Biochemist: The target is a ferredoxin from Desulfovibrionales: MDVEVAVNGPCCSGCGACVELAPEVFALDTGGTAQVICSRCPQEVACKAAQYCPEDCIEVMVPGTSAEPACHEAGRAR

The starting design is an antibody Fv: VH: EVQLVESGGNLVQPGGSLRLSCEVSGFTLSKYRMSWVRQAPGQGLEWLSIIRRNRLIYYAESVKDRFTISRPDSKNTLYLQMNSLRAEDTGTYFCARHSKNAYLGMDVWGQGTTVTVSS VL: DIQMTQSPSSLSASVGDRVTITCQASQDIERFLNWYQQKPGKAPKLLIYGTSSLQTGVSSKFSGSGSGTHFTLTISSLQPEDIATYYCQQIFSELTSFGGGTKVEIK

Modelled complex:
């Protein structure tokens, strides 16, 4: 499933975790901030990267008008 | 410096409720992932709940539907509301701050507050 | 849920001994494993994160290794101040969990 991904640039510390975990979704720009590099971003790897972002700067959303969060909070999350 | 102080532990009867507080100092609470972890007497550590910086919340199955983690913006305090308490909820409750790397280790802990659930 | 099994549950060793503690995960957790030390009556203290990285201020006598499902914590030369219970923790799942702990004593 393809998802929309955004990085809150001012929030990002440049740690590189998301690039290591999902190199098809993220790369560091010249300023050392993560940026999205996919036009069709795979849900599973995007959600994995968001899970381990220590600053919680990665948002993963269902495409369309609702802008609903795409990463499921299986049974225990809100 | 950086400090976490839990309070609110008490003796309570089965079926009762209790709210624990974790007051923080030396950092901005809302900028960190925070967890509650408990330890029954003589037993190991049990993770209970996390609140992430983006407000996502997760609970261990053992406390889901009974416990609620929260951190109101105005108070610099993390809370754990515990309802429908059972004897097996007896233990020491710690709050912990997660580190700022991908491995999310709990690098700052409070000293804990003790909850006893008994008749 | 991911089960973390530590072994042994307790051990007794002499001052100066090399001590190895193991942790096994019920599924592949890559390198998302942390180690904690808890001395009696105290809060846990993070020792090692990401399998093998030492937390700031932790002695290099502690080392970690492993990947996938098998992990070890090693104390190169056991001293009285290392008497504690040691816990592994997987952070691979959003539902993190600890191992049951390994109590280390001096004989």
């Amino acid at each position: 499933m393809d998802v929309e991904v955004a990085v809150n640039g001012p929030c990002c510390s440049g740690c590189g975790a998301c690039v290591e975990l999902a190199p098809e979704v993220f790369a560091l720009d010249t300023g050392g901030t993560a940026q999205v590099i996919c036009s069709r971003c795979p849900q599973e790897v995007a959600c994995k990267a968001a899970q381990y972002c220590p600053e919680d700067c990665i948002e993963v959303m269902v495409p369309g008008t609702s802008a609903e969060p795409a990463c499921h909070e299986a049974g225990r999350a809100r | 410096e950086v400090q976490l102080v839990e309070s609110g532990g008490n003796l309570v009867q089965p079926g009762g409720s209790l709210r624990l507080s974790c007051e923080v100092s030396g950092f901005t609470l809302s900028k960190y992932r925070m967890s509650w972890v408990r330890q029954a007497p003589g037993q190991g550590l049990e993770w209970l709940s996390i609140i992430r910086r983006n407000r996502l919340i997760y609970y261990a199955e053992s406390v889901k539907d009974r416990f609620t983690i929260s951190r109101p913006d105005s108070k610099n305090t993390l809370y754990l509301q515990m309802n429908s308490l059972r004897a097996e909820d007896t233990g020491t409750y710690f709050c912990a701050r997660h580190s700022k790397n991908a491995y999310l280790g709990m690098d700052v802990w409070g000293q804990g507050t003790t909850v006893t659930v008994s008749s | 849920d991911i089960q973390m099994t530590q072994s042994p549950s307790s051990l007794s060793a002499s001052v100066g001994d090399r001590v190895t503690i193991t942790c096994q995960a019920s599924q592949d957790i890559e390198r998302f494993l942390n180690w904690y030390q808890q001395k009696p009556g105290k809060a846990p203290k993070l020792l090692i994160y990401g399998t093998s990285s030492l937390q700031t201020g932790v002695s290099s006598k502690f080392s970690g290794s492993g990947s996938g499902t098998h992990f070890t914590l090693t104390i190169s030369s056991l001293q009285p101040e290392d008497i504690a219970t040691y816990y592994c923790q997987q952070i691979f799942s959003e539902l993190t969990s600890f191992g049951g702990g390994t109590k280390v004593e001096i004989k």

How does it sit?

Structural biologist: All structures and binding effects here are computed, not measured. H: and L: mark the heavy and light chains, each numbered sequentially; target residues have no prefix.

The heavy chain meets an acidic patch: H:R33 and H:R52 form salt bridges with D56, and H:R53 and H:K100 with E55. Nearby, L:F32 rests against Y52, the L:F92 backbone hydrogen-bonds to Q51 and Y52, and L:E30 pairs with K48.

Biochemist: If the H:K100Y/L:F92M mutant were built, would it beat the starting design?

Structural biologist: Probably not; it's predicted to fall far short. Tyrosine in CDR-H3 cannot replace lysine's salt bridge to E55. That may matter, but there is no reliable pose, and L:F92M could contribute.

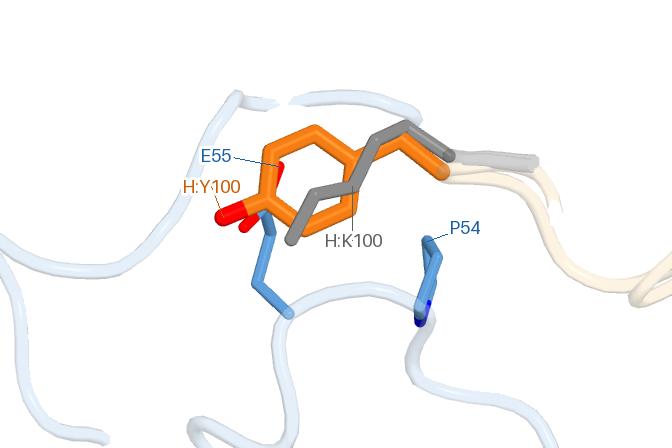
H:K100Y overlaid on the earlier pose near P54 and E55, with the old side chain gray, the new one orange and target residues blue. The close-ups each come from a single predicted structure, whose polar contacts are dashed; some don't hold up in repeat predictions, and the text doesn't count them.

Biochemist: If we introduced H:R53K/H:Y58F/H:A102V/L:E30Y, should we expect improvement?

Structural biologist: No, expect a steep decline. L:E30Y removes the charge facing K48, and valine adds bulk where H:A102 grazes A17, Y52 and P54. Either might hurt, though the mutant's placement is uncertain.

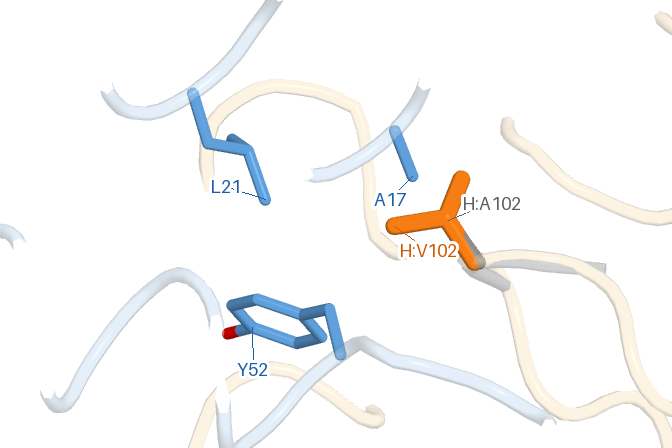
H:A102V overlaid on the earlier pose near A17, L21 and Y52.

Biochemist: Would H:L56G/H:I57S/L:F32Y/L:F92R hurt binding?

Structural biologist: Yes, it's predicted to hurt. With no dependable pose, I can only suggest that glycine and serine loosen CDR-H2, or that the more polar light-chain residues suit the surroundings of Y52 poorly.

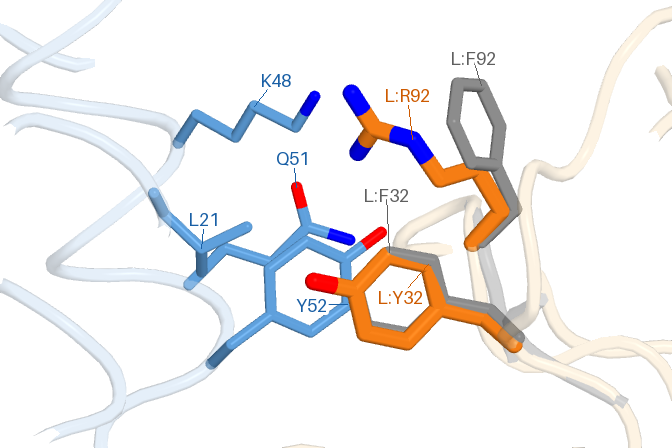
L:F32Y/L:F92R overlaid on the earlier pose near K48, Q51 and Y52.

Biochemist: Would you keep or drop H:L56Q/H:S99T/H:K100R/L:L95F?

Structural biologist: Drop it; predicted binding suffers badly, and the new contacts are unresolved. Arginine retains the charge that pairs H:K100 with E55, so either shape matters there too or the other changes do the damage.

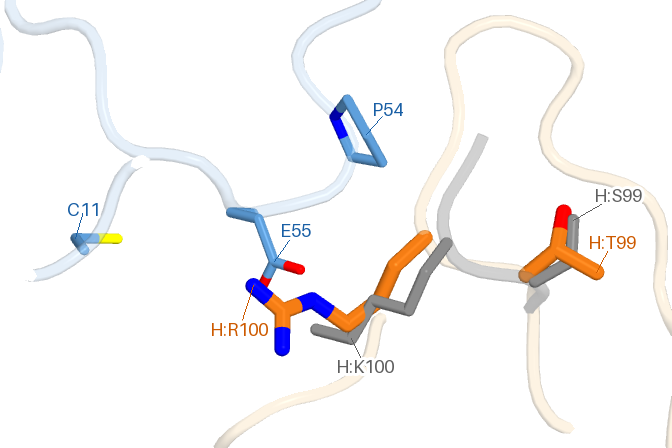
H:S99T/H:K100R overlaid on the earlier pose near P54 and E55.

Biochemist: Could H:R52Y/H:K100Q/L:I91M/L:L95E boost affinity?

Structural biologist: No, expect much weaker binding. No clear pose emerges, but losing the positive partners of D56 and E55 while adding a glutamate seems ill suited to an acidic site.

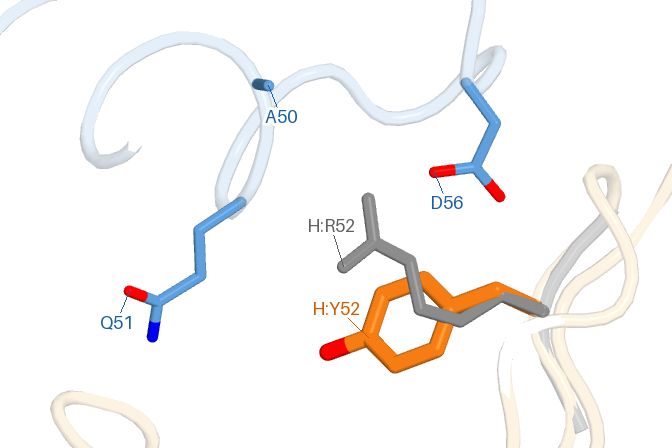
H:R52Y overlaid on the earlier pose near A50, Q51 and D56.

Biochemist: Assuming H:N101K/H:A102S were built, would it beat the starting design?

Structural biologist: Probably not; it's predicted to trail far behind. Both original residues only brush the target around P54, and the mutant can't be placed reliably, so contacts don't explain this.

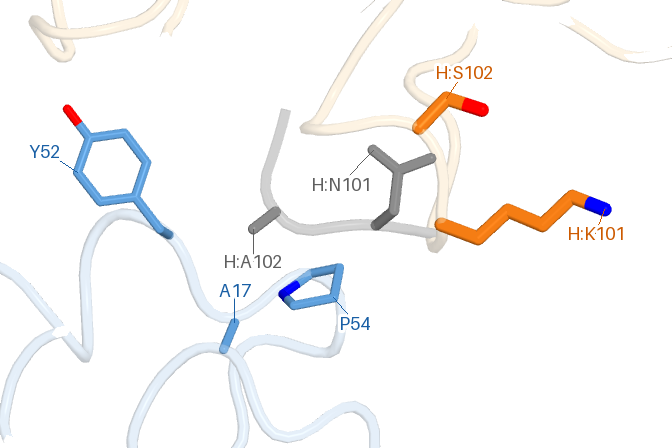
H:N101K/H:A102S overlaid on the earlier pose near A17, Y52 and P54.

Biochemist: Should we expect H:K100N/L:F92V to improve the binder?

Structural biologist: No, expect a large decline. Asparagine is short and neutral, forfeiting the E55 salt bridge, and branched valine might distort the backbone that binds Q51 and Y52. The pose is too uncertain to say more.

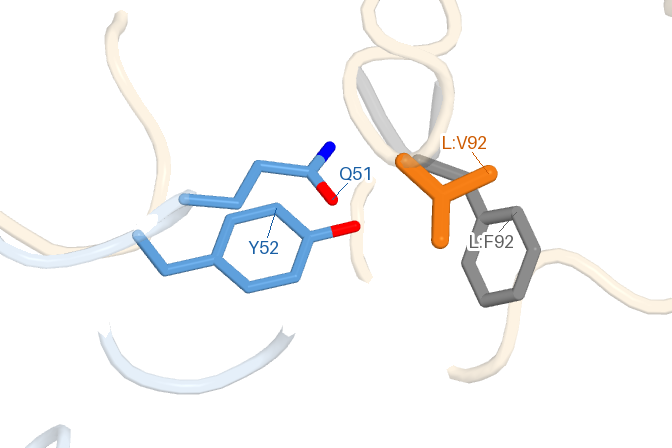
L:F92V overlaid on the earlier pose near Q51 and Y52.

Biochemist: Would H:R53V/H:L104V hurt how the binder sticks?

Structural biologist: No, it's predicted to help, actually. H:V53 gives up the E55 salt bridge but nestles against E55 and D56, keeping its backbone hydrogen bond to D56. H:V104 loses steady contact with P54.

Elsewhere, H:Y103 gains a hydrogen bond to E20, H:A102 settles against Y52 and the H:N54 backbone bonds to D56, while L:E30 releases K48. Smaller side chains may let the loops seat better, though neither change can be credited alone. Both carry forward in the best design so far.

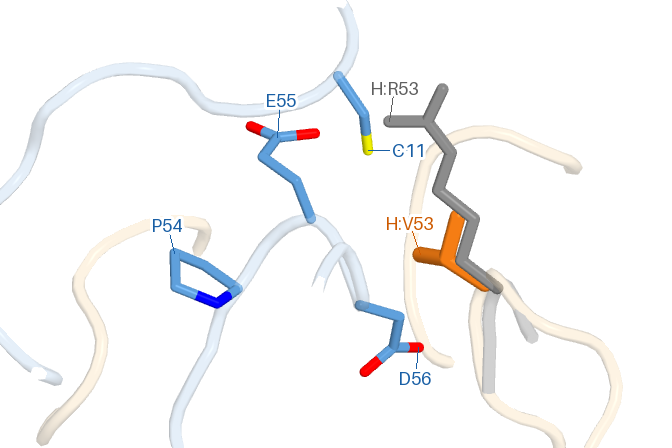
H:R53V with P54, E55 and D56.

Biochemist: Would you keep or drop H:Y58F/H:Y59W/L:F32W/L:L95N?

Structural biologist: Drop it; modelled binding suffers greatly, with no trustworthy pose. In the best design so far, H:Y58, H:Y59 and L:L95 hold the target's tail between E73 and A77. The replacements may disturb that grip, or L:W32 may crowd Y52.

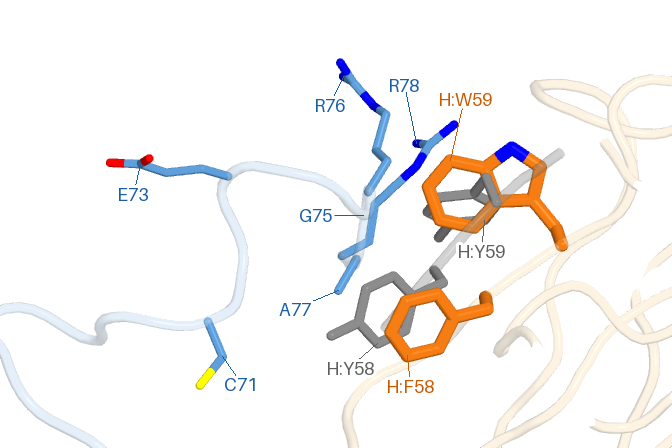
H:Y58F/H:Y59W with E73, G75, R76 and A77.

Biochemist: Could H:V104L/L:I29V/L:E30Y/L:F92Y strengthen binding?

Structural biologist: No, it's predicted to weaken sharply. Of these positions, only L:F92 has steady contacts, lying against K48 and bonding through its backbone to K48, Q51 and Y52. The new contacts are unknown, and the reversion to H:L104 can't be singled out.

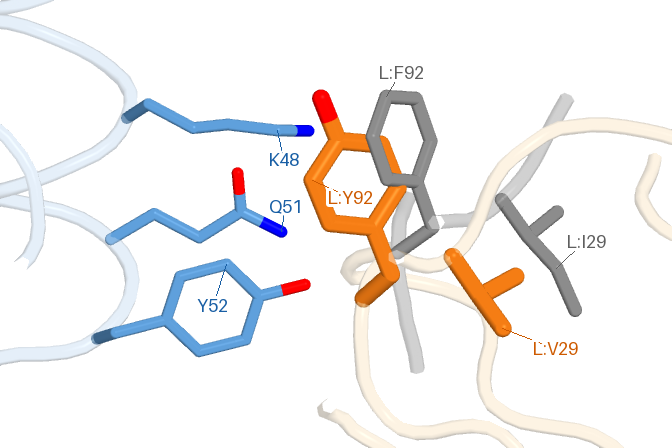
L:I29V/L:F92Y with K48, Q51 and Y52.

Biochemist: If built, would H:L56T/H:Y58I beat the best design so far?

Structural biologist: Probably not; expect it to fall far short. The H:Y58 ring that lies against E73 and R76 is gone. Two beta-branched residues might also reshape CDR-H2, but there's no firm pose to check.

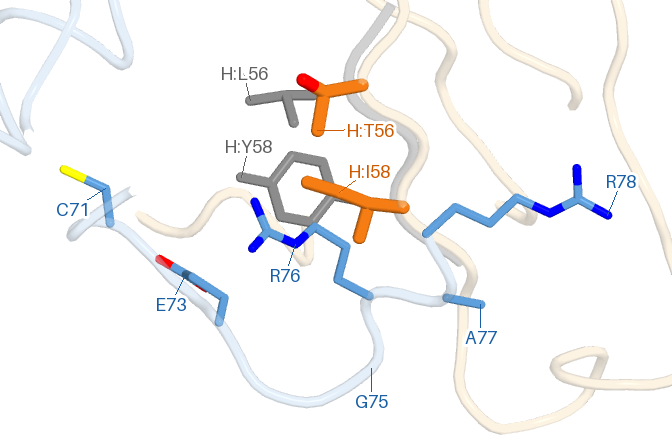
H:L56T/H:Y58I overlaid on the earlier pose near E73 and R76.

Biochemist: If we introduced H:I57L/H:Y103K, should binding improve?

Structural biologist: No, expect a decline. H:L57 skims the tail just as isoleucine does. H:K103 forms a salt bridge with E20 but loses tyrosine's hydrogen bond and its packing against E20 and L21. Since the tail actually gains contacts elsewhere, I suspect the ring is worth more than the charge.

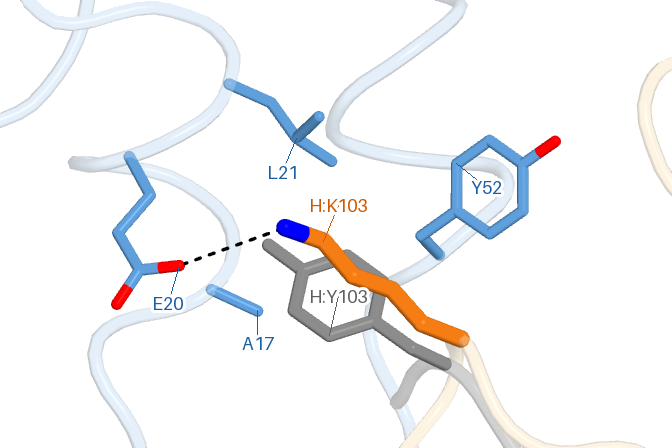
H:Y103K with A17, E20, L21 and Y52.

Biochemist: Would H:R33W/H:Y59I/H:A102Y/L:F92I hurt binding?

Structural biologist: Yes, it's predicted to hurt severely. H:R33 only grazes Q51 and P54 in the best design so far, while little H:A102 sits against Y52. Large rings may not fit there, though the mutant's pose is unresolved.

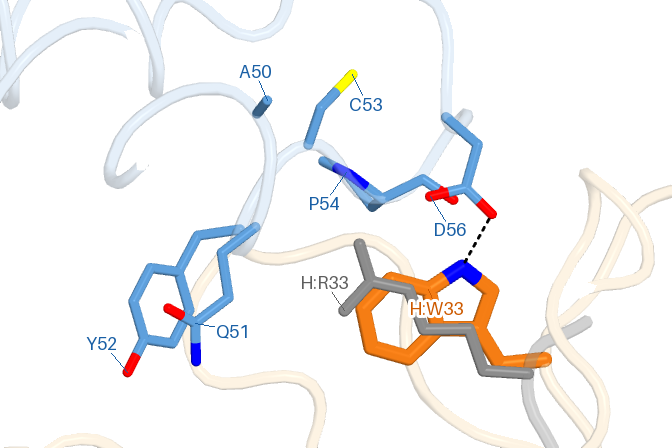
H:R33W with Q51, P54 and D56.

Biochemist: Keep or drop H:Y59F/L:F32L/L:F92E/L:L95F?

Structural biologist: Drop it; computed binding is far poorer. L:F32L removes the ring against Y52, and L:F92E the ring against K48. Glutamate could in principle pair with that lysine, but no convincing pose supports it.

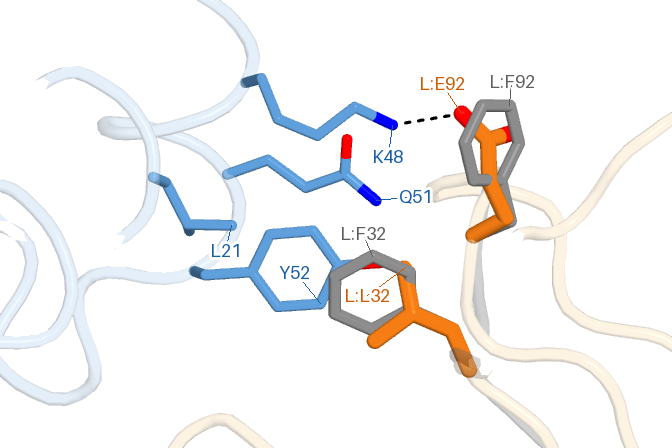
L:F32L/L:F92E with K48, Q51 and Y52.

Biochemist: Could H:V53Y/H:K100W boost affinity?

Structural biologist: No, expect a large drop. Both original residues touch E55, and the lysine supplies a salt bridge. The mutant's placement is unclear, but two bulky aromatics plausibly crowd this patch while removing that charge pair.

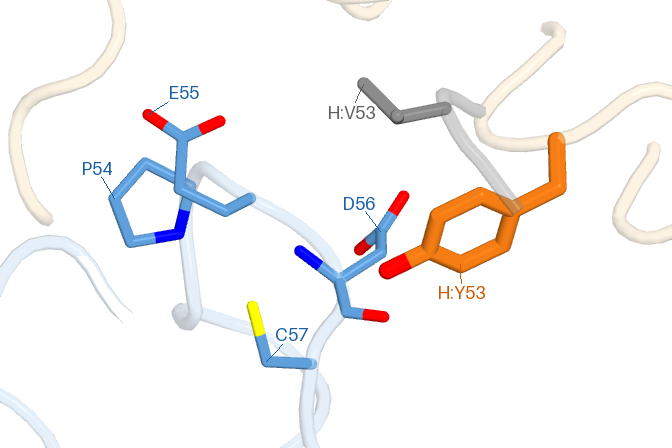
H:V53Y overlaid on the earlier pose near E55 and D56.

Biochemist: Assuming H:Y59W/H:A102I/H:Y103S/L:F32I were built, would it beat the best design so far?

Structural biologist: Probably not; it's predicted to fall short, in a shifted pose. Both isoleucines touch Y52, but H:S103 loses the hold on E20 and L21. H:W59 lies against A74 and G75 without the old backbone bond, and H:K100 stops packing against E55. New hydrogen bonds from CDR-H2 apparently don't compensate.

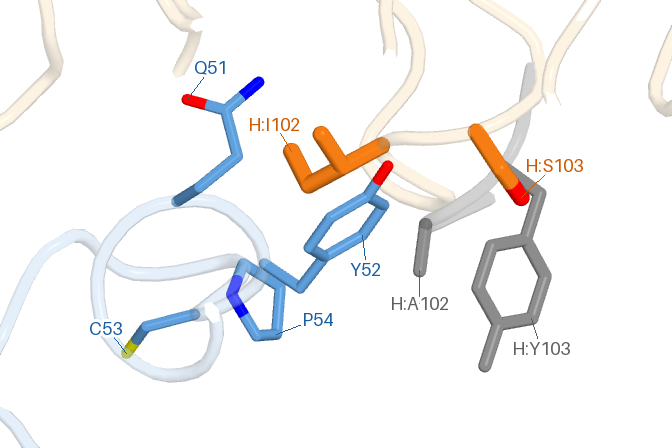
H:A102I/H:Y103S near Y52 and P54, with the old binder overlaid on the new pose.

Biochemist: If we introduced H:Y58S/H:Y59F/H:Y103W/L:E94Y, should we expect improvement?

Structural biologist: Yes, improvement is expected, and all four carry forward. H:W103 trades the E20 hydrogen bond for broad packing across A17, E20, L21 and Y52, a largely nonpolar surface suited to an indole. L:E94Y removes a negative charge near E73, and the tyrosine touches and hydrogen-bonds to H72.

H:S58 keeps only glancing contact, and H:F59 now meets A74 instead of G75 and A77. H:R33 gains contacts with A50 and D56, while H:R52 loses its salt bridge. Better packing and less repulsion are plausible reasons, but no change is isolated.

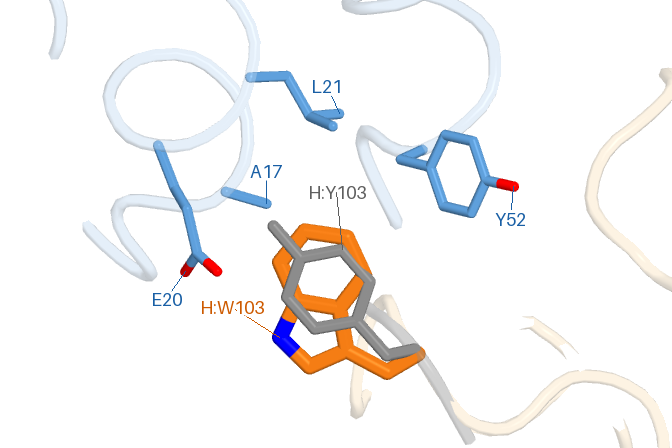
H:Y103W with A17, E20, L21 and Y52.

Biochemist: Which design comes out best overall?

Structural biologist: The one carrying H:R53V/H:Y58S/H:Y59F/H:Y103W/H:L104V/L:E94Y. It's predicted to bind far better than the start, with moderate confidence in the interface.

Its sequence is: VH: EVQLVESGGNLVQPGGSLRLSCEVSGFTLSKYRMSWVRQAPGQGLEWLSIIRVNRLISFAESVKDRFTISRPDSKNTLYLQMNSLRAEDTGTYFCARHSKNAWVGMDVWGQGTTVTVSS VL: DIQMTQSPSSLSASVGDRVTITCQASQDIERFLNWYQQKPGKAPKLLIYGTSSLQTGVSSKFSGSGSGTHFTLTISSLQPEDIATYYCQQIFSYLTSFGGGTKVEIK

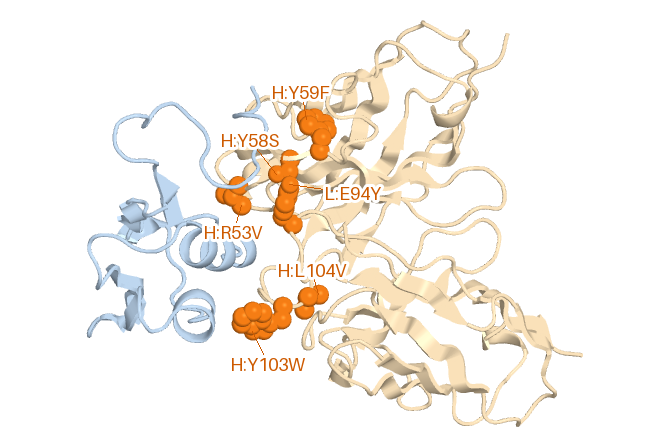
The final complex, with the target pale blue, the binder pale orange and side chains that differ from the start as orange spheres.

Biochemist: So what does this target want from a binder?

Structural biologist: The predictions favor positive partners for the acidic loop, H:R33 for D56 and H:K100 for E55, with compact H:V53 alongside. They favor aromatics against the helices: H:W103 across A17, E20, L21 and Y52, L:F32 on Y52 and L:F92 on K48, supported by CDR-L3 backbone hydrogen bonds. The tail is held by packing and backbone bonds, largely from CDR-H2, with neutral L:Y94 at H72.

They argue against replacing H:K100, even with arginine, enlarging H:A102, removing the ring at H:103, swapping L:F32 or L:F92, or leaving an acid near E73. Every mutant combines changes, so each of these preferences remains an inference.